How can a small protein grip a surface that is partly oily and partly acidic? The site on this Acinetobacter SMI1/KNR4 family protein mixes loop aspartates and glutamates with leucines and phenylalanines, so a binder has to cover nonpolar groups without leaving charges stranded. All structures and outcomes here come from a prediction model and may not match real binding.

Target sequence: MSKIQKLLLNLKMINESDVSNEQILHKVGNNTLKIKTLDGGLRNLSPMLVERFNFVGKWEDAFLLQTWLSLDEINNHQNIEHLVENINLRIENWDFVPPATVGFSKISIFGFDPFDTNETYLEWVAGYEEPRIWVFFDGNYHMFKNLERFLMYTVAELNKDDL

Starting binder, an 86-residue minibinder: MIILELVARVTDDDDDDEEERRFRVTIDPDSPIDADSLDRIFDFFRRRLESRAYTEKQVNRILFSFARLLRLVGSKDLPIEIEEID

Modelled complex:
């Protein structure tokens, strides 16, 4: 089991420790090696993202009230009207950080809150195979160097100050 | 002790019935979380609970997420109690 899949399993188990837990882990879907960006373009999945999408498909209530989308949903995100509305509101109201400050060919959606304007984005940076993770969840934003760092935070193996 | 109150509107989707439920949150005063972070996080979850009615399961999950975020920002062993009052 890869380090990414061990971290994902740990997150699943943390969620299960709460009796109010309503997480739903959906089956792994048809996984291409491509991921859509906000402009409709396609990029290669990174090695860490391959491990994420091989572990589970859609993951409802994965972290702080967010649903983490399946690859199929990301690659068809334009059809999720509530998500498109939330992305537009984010760009309009948070114009000093990604996704607003970078081109849409450099951003993919990763997850979102179905009840409020909270999302997780991938930022593709030239020269780096792994994207940055931008998370909005506490009325604020947070950036993580890559998926491993983000997942370490979600399972309390990393605090924000060590990012 | 740090004592906070969260108020939720709880609904059954089938009835349009809404009822108000109140929760007392008790946090160890020796918490490593600074006051500004606590206030911001509390305001965020307070506003979320006030913004609309939720099912009982959704309310409980929001409360769990509040406590979890406090433990991520403070310490994983932070004593937090959430109890319904009245």
């Amino acid at each position: 089991m890869s380090k990414i899949q061990k971290l994902l399993l740990n997150l699943k188990m943390i969620n299960e420790s709460d009796v109010s837990n309503e997480q739903i882990l959906h089956k792994v879907g048809n996984n291409t090696l491509k991921i859509k960006t906000l402009d409709g373009g396609l990029r290669n999945l990174s090695p860490m993202l391959v491990e994420r999408f091989n572990f589970v498909g859609k993951w409802e209530d994965a972290f702080l009230l967010q649903t983490w989308l399946s690859l199929d949903e990301i690659n068809n995100h334009q059809n999720i009207e509530h998500l498109v509305e939330n992305i537009n509101l984010r760009i309009e109201n948070w114009d000093f950080v990604p996704p607003a400050t970078v081109g849409f060919s450099k951003i993919s959606i990763f997850g979102f809150d179905p009840f409020d304007t909270n999302e997780t984005y991938l930022e593709w940076v030239a020269g780096y195979e792994e994207p940055r993770i931008w998370v909005f969840f506490d009325g604020n934003y947070h950036m993580f160097k890559n998926l491993e760092r983000f997942l370490m935070y979600t399972v309390a193996e990393l605090n924000k100050d060590d990012l | 002790m740090i004592i906070l109150e969260l108020v939720a509107r709880v609904t059954d989707d089938d009835d349009d019935d809404e009822e108000e439920r109140r929760f007392r949150v008790t946090i160890d005063p020796d918490s490593p979380i600074d006051a500004d972070s606590l206030d911001r996080i509390f305001d965020f979850f307070r506003r979320r609970l006030e913004s609309r009615a939720y099912t009982e399961k959704q309310v409980n999950r929001i409360l769990f997420s509040f406590a979890r975020l406090l433990r991520l920002v403070g310490s994983k062993d932070l004593p937090i109690e959430i109890e319904e009052i009245d």

Helix 1 of the binder presents R40, F44 and R48 to the target's loops around D113 and D138. Helix 2, from K57 to L72, crosses the target's E22, D61, F63, L64 and L65. Substitutions always refer to the binder, and each trial is compared with the parent, the best design so far.

Trial 1. What consequence does D28→S + F64→Q have for binding?

Result: Predicted binding strengthens, and this becomes the parent. On helix 2, F64 lay against the target's D18, whereas glutamine rests on its S20, plausibly a better match for this polar edge. The binder's K57 gains a salt bridge to target E22, while its R61 loses hydrogen bonds to target N15 and D61. Loop position 28 makes no lasting contact, but neither substitution is tested alone.

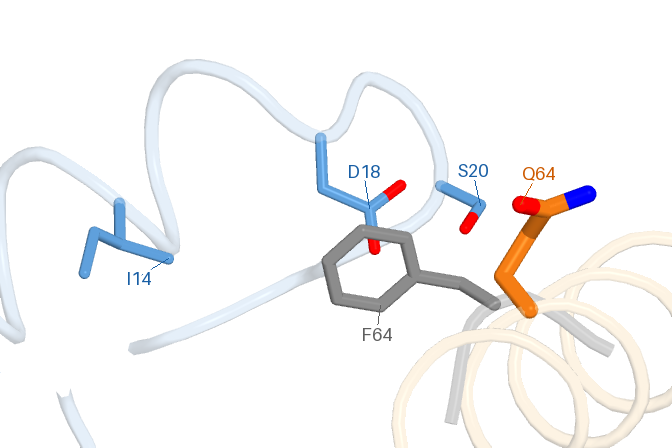
F64→Q near target I14, D18 and S20, with the old side chain gray, the new one orange and target residues blue. Dashes in these pictures mark polar contacts in a single prediction; some don't hold up in repeat predictions, and the text doesn't count them.

Trial 2. Does R48→L + V73→Q weaken the interaction?

Result: Yes, the prediction is far worse, with no reliable placement of the binder, so the parent stays. Leucine cannot form the salt bridges that R48 makes with target D113 and D116. V73, on helix 2, only grazes target Y153 and K160. Without a trustworthy complex, neither substitution can be singled out.

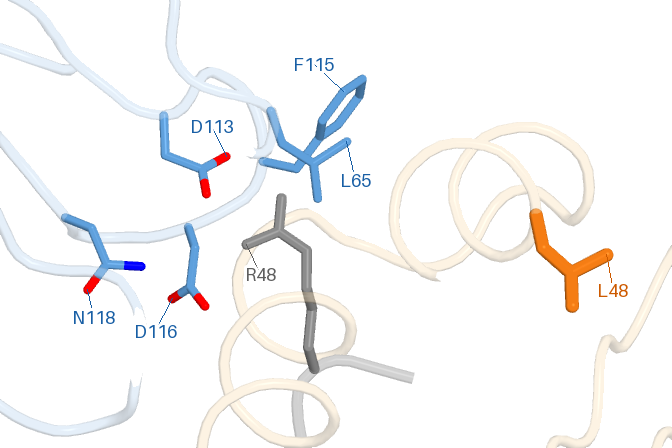
R48→L overlaid on the parent's pose, near target D113, F115 and D116.

Trial 3. Would you expect R40→H + R48→K + R61→L to bind more tightly or more loosely than the parent?

Result: Far more loosely, by prediction, and it is dropped. The binder's R40 pairs with target D138, R48 with target D113 and D116, and R61 with target D61. Only lysine keeps a full positive charge, so lost charge pairing may explain why the model cannot settle on a complex.

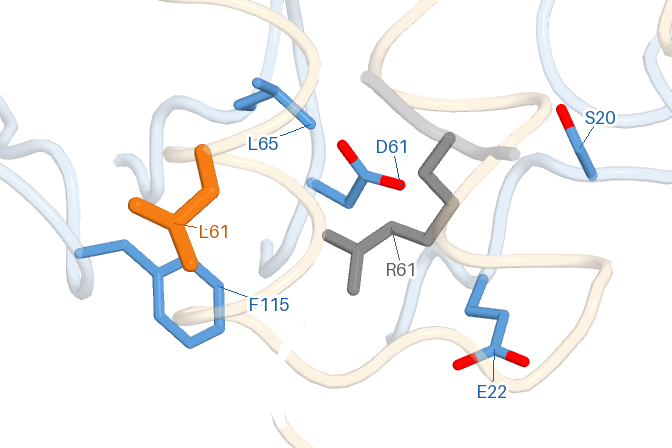
R61→L overlaid on the parent's pose, near target E22, D61 and L65.

Trial 4. Does K57→R + R61→Q + L72→K disrupt association?

Result: Yes, modelled association is severely disrupted, and the parent stands. Arginine preserves the charge facing target E22, but glutamine cannot form a salt bridge with target D61. Lysine brings a charge to where L72 nestles against target F63, Y153 and A156, which is probably costly, although the new contacts are uncertain.

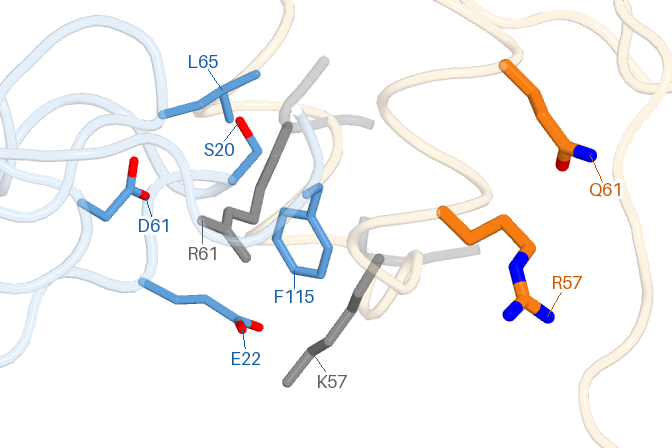
R61→Q + K57→R overlaid on the parent's pose, near target E22 and D61.

Trial 5. Is R40→M + K57→E + L72→V bad news for binding?

Result: Yes, predicted binding suffers greatly, and nothing carries forward. No dependable complex emerges. Methionine gives up the charge pairing with target D138, glutamate may repel target E22, and valine has less reach toward target F63 and Y153.

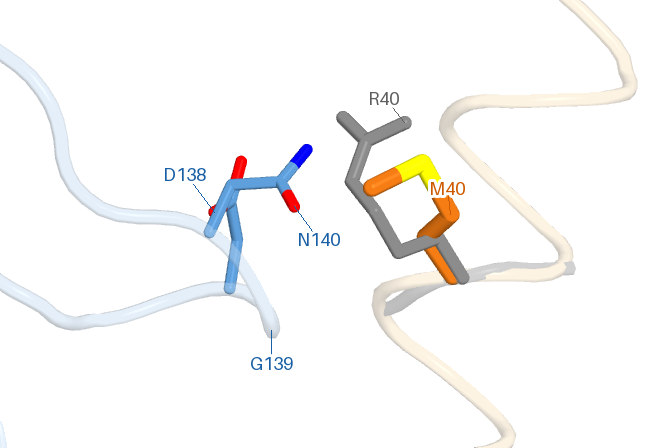
R40→M overlaid on the parent's pose, near target D138, G139 and N140.

Trial 6. What does F44→Y + Q58→E + G74→F do to binding?

Result: Computed binding becomes stronger, giving a new parent. Y44 on helix 1 covers the target's F136 to G139 just as phenylalanine did, and E58, like glutamine, leans on target F115. Position 74 stays clear of the target. These unchanged contacts do not explain the gain.

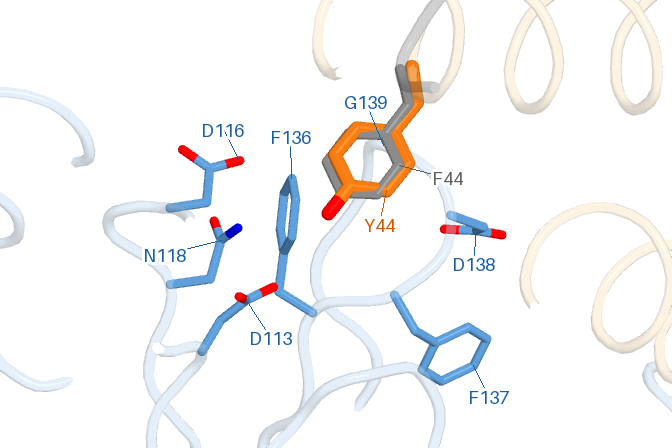
F44→Y beside target N118 and F136 to G139.

Trial 7. Does R61→K + Q64→K + L72→H weaken the interaction?

Result: Yes, the predicted interaction weakens, so the parent is kept. K61 pairs with target E22 but abandons arginine's contacts with target S20, D61, L65 and F115, suggesting that charge alone is insufficient. K64 still meets target S20. H72 hydrogen-bonds to the backbone of target Y153 but loses target A156, and the binder's R68 exchanges its bond to target T154 for a salt bridge with target D18.

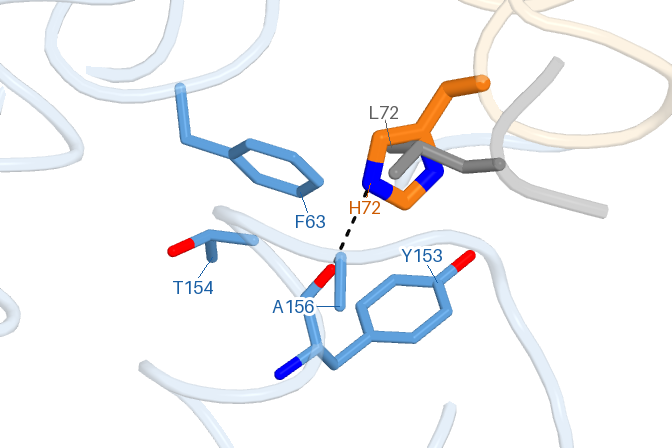
L72→H among target F63, Y153 and A156.

Trial 8. Does R40→H + R48→H + L69→W bind more tightly or more loosely than the parent?

Result: Much more loosely in the model, which finds no convincing arrangement, and it is discarded. The short, mostly neutral histidines replace arginines paired with target D138 and D113. Tryptophan may also overfill the space L69 occupies against target L64, F137 and D138.

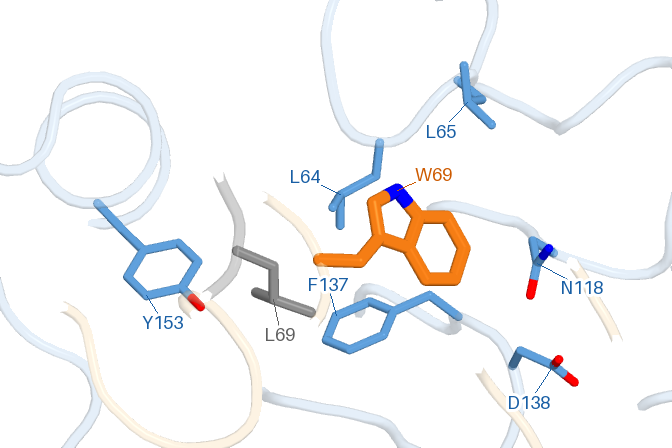
L69→W near target L64, F137 and D138.

Trial 9. Does R52→E + K57→H + R61→H disrupt association?

Result: Yes, predicted association falls, and the parent remains. The histidines hydrogen-bond to target E22 and D61, probably poorer substitutes for the former salt bridges. Loop position 52 loses its faint touch on target F115, and the binder's L72 slips off target A156.

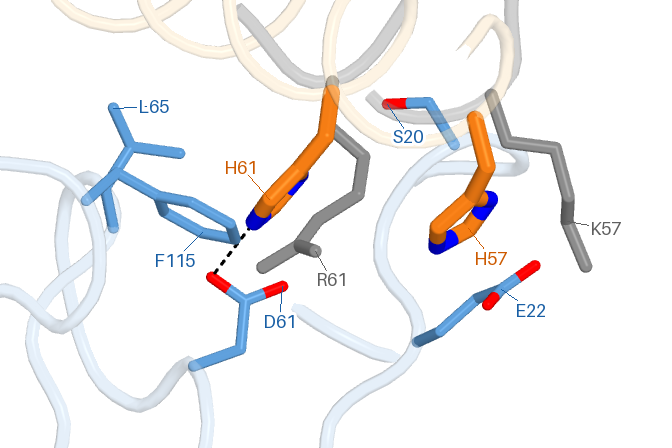
R61→H + K57→H near target E22, D61 and L65.

Trial 10. Is N60→G + L72→I + V73→P bad news for binding?

Result: Yes, expected binding drops sharply, with the binder's position uncertain, and the variant is set aside. N60 and V73 hardly meet the target, but glycine and proline could destabilize helix 2. Isoleucine branches nearer the backbone than leucine and may fit target F63 and Y153 less well.

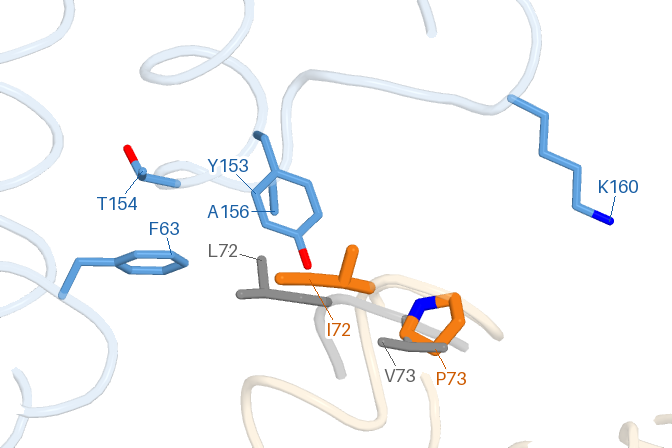
L72→I + V73→P near target F63, Y153 and K160.

Trial 11. How does R48→Y + L69→R + V73→G affect binding?

Result: Predicted binding becomes far weaker, and the parent holds. Tyrosine removes the salt bridge to target D113, arginine brings charge against target L64 and F137, and glycine may loosen helix 2. The modelled complex is too doubtful to apportion blame.

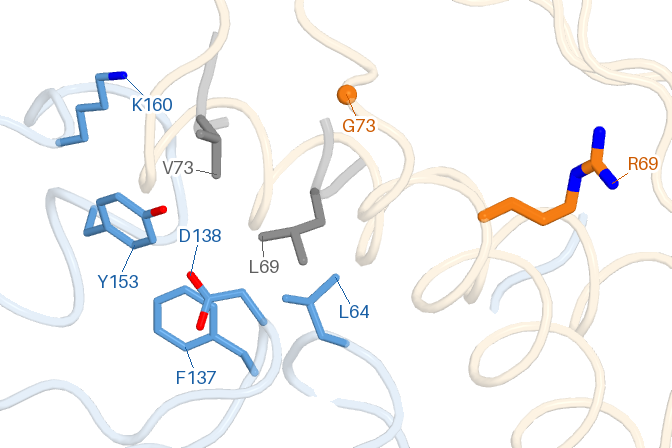
L69→R + V73→G overlaid on the parent's pose, near target L64, F137 and Y153.

Trial 12. Does E58→W + R61→Y + L72→W weaken the interaction?

Result: Yes, greatly, according to the prediction, and the parent is unchanged. Bulky rings replace residues touching target F115, D61 and F63, respectively. Crowding and the missing salt bridge to target D61 may explain the lack of a credible fit.

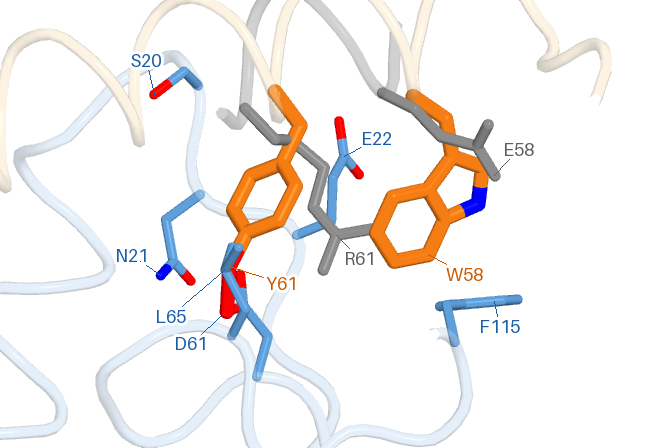
R61→Y + E58→W near target E22, D61 and F115.

Trial 13. Is R48→V + E58→Y + R61→V a tighter or looser binder than the parent?

Result: It is predicted to be far looser and is not kept. Short, uncharged valines cannot pair with target D113 or D61, and they suit helices poorly. Whether Y58 could stack on target F115 is unknown, as the placement is unreliable.

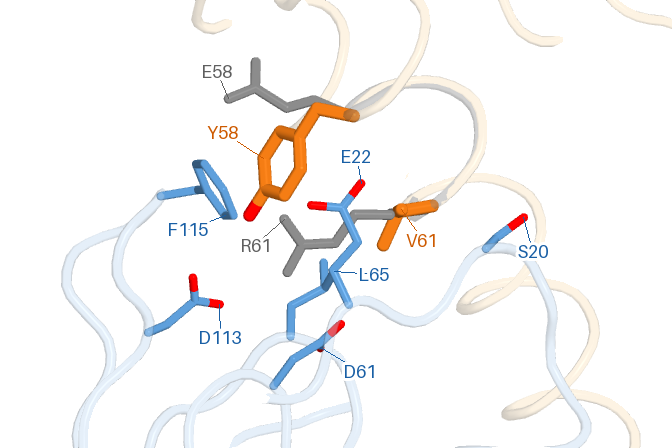
R61→V + E58→Y overlaid on the parent's pose, near target D61, L65 and F115.

Trial 14. Does Y44→K + R48→Y + L72→I disrupt association?

Result: Yes, computed association collapses, leaving the parent in place. Lysine lacks the flat ring that covers target F136 to G139, tyrosine drops the charge facing target D113, and isoleucine reshapes the contact with target F63. Any of these could contribute.

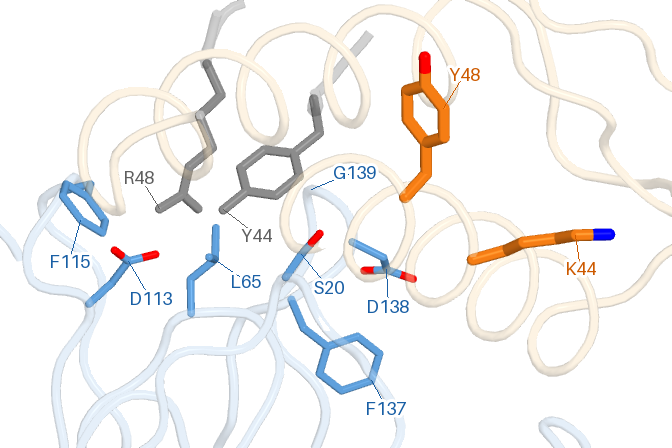
Y44→K + R48→Y overlaid on the parent's pose, near target D113, F115 and F137.

Trial 15. Is I41→E + E58→I + S65→P bad news for binding?

Result: Yes, predicted binding suffers badly, no clear complex forms, and the parent stays. Proline may kink helix 2 just where S65 lies against target L64 and L65. E41 adds negative charge near target D138, while I58 alters the contact with target F115.

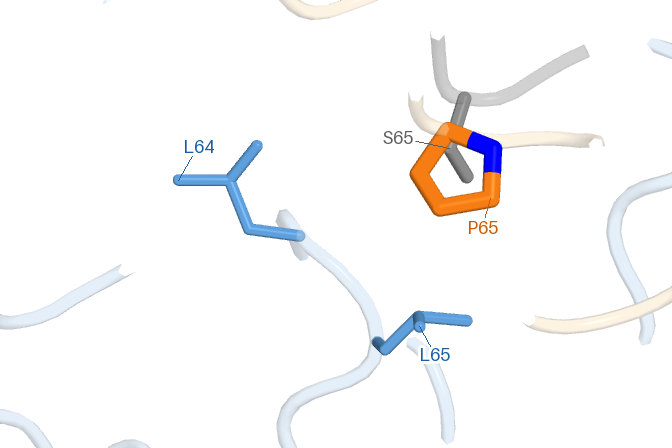
S65→P beside target L64 and L65.

Trial 16. What consequence does D13→P + F45→Y + V73→Q have for binding?

Result: Modelled binding strengthens, and this is the new parent. Q73 reaches target K160, where valine only skimmed target Y153, so a longer polar side chain may suit this rim. Y45 on helix 1 brushes target L64 as well as F137, and loop residue P13 makes no lasting contact. V73→Q also appeared in trial 2, so its company seems to matter.

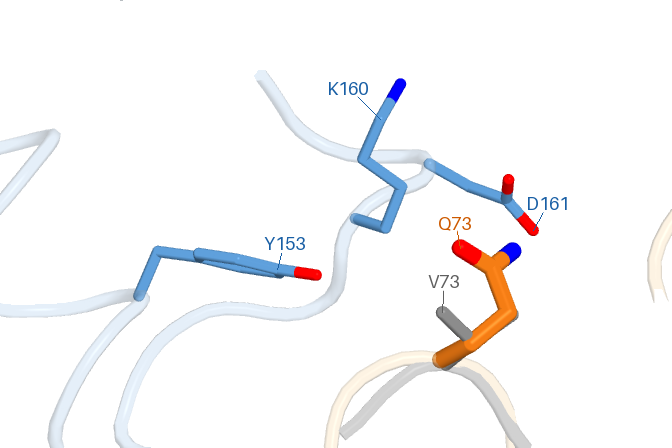
V73→Q near target Y153, K160 and D161.

Trial 17. Does R52→K + L69→Y weaken the interaction?

Result: Yes, the predicted loss is large, and the parent is retained. Y69 keeps target L64 and F137 and hydrogen-bonds to target H142, but leaves target D138. Meanwhile the binder's Y44 loses target F136 and G139, and its Y54 loses target F115, suggesting that the larger ring displaces its neighbours. K52 gives up only a marginal contact.

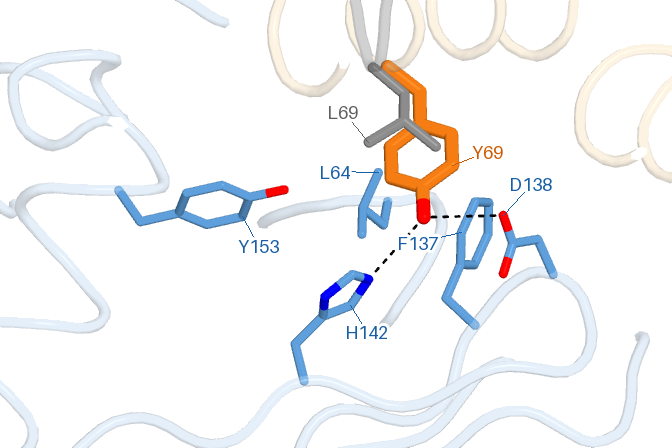
L69→Y among target L64, F137 and H142.

Trial 18. Does R48→L + N60→S + Q64→S bind more tightly or more loosely than the parent?

Result: More tightly, by prediction, and it is carried forward. L48 trades the salt bridge to target D113 for nonpolar contact with target F115, which the binder's I62 now joins. S64 leaves target S20 to hydrogen-bond with target D18, and position 60 remains peripheral. The gain comes despite losing the salt bridge from K57 to target E22 and contacts with target F137 and K160. Unlike in trial 2, L48 is accommodated here, perhaps because of the other accumulated substitutions.

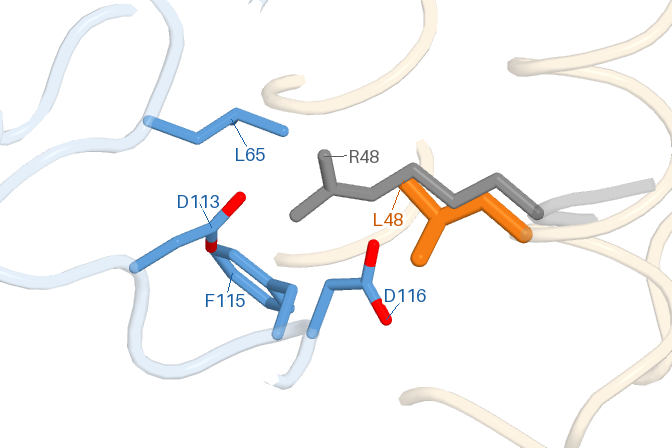
R48→L near target L65, D113, F115 and D116.

The design from trial 18 is the best overall, with a confidently modelled interface and far better predicted binding than the start.

Final binder: MIILELVARVTDPDDDDEEERRFRVTISPDSPIDADSLDRIFDYYRRLLESRAYTEKEVSRILSSFARLLRLQFSKDLPIEIEEID

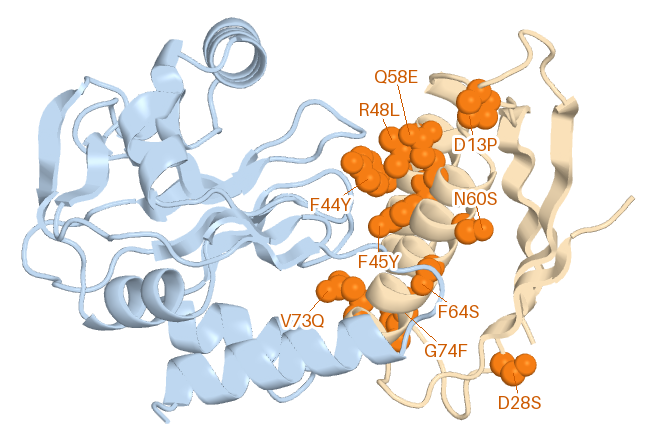
The final complex, with the target pale blue, the binder pale orange and side chains that differ from the start as orange spheres.

What does this target want? Because substitutions come in groups, each preference is an inference. The predictions favor leucines at binder positions 69 and 72, against the target's L64 and F137 and its F63, Y153 and A156, respectively. They favor arginine at 40 for target D138, and at 61, where it both pairs with target D61 and lies against target F115. Every variant replacing any of these residues fares worse. R68, never varied, hydrogen-bonds to target N15 and T154.

An aromatic ring suits binder position 44, where the final tyrosine covers target F136 and hydrogen-bonds to target D116 and N118. Position 48 can do without charge when leucine joins the binder's Y54, E58 and I62 around target F115. Polar residues suit the edges, with S64 bonding to target D18 and Q73 to target Y153. The predictions argue against bulky or charged replacements at 69 and 72, negative charge facing the acidic loops, and proline or new glycines in helix 2.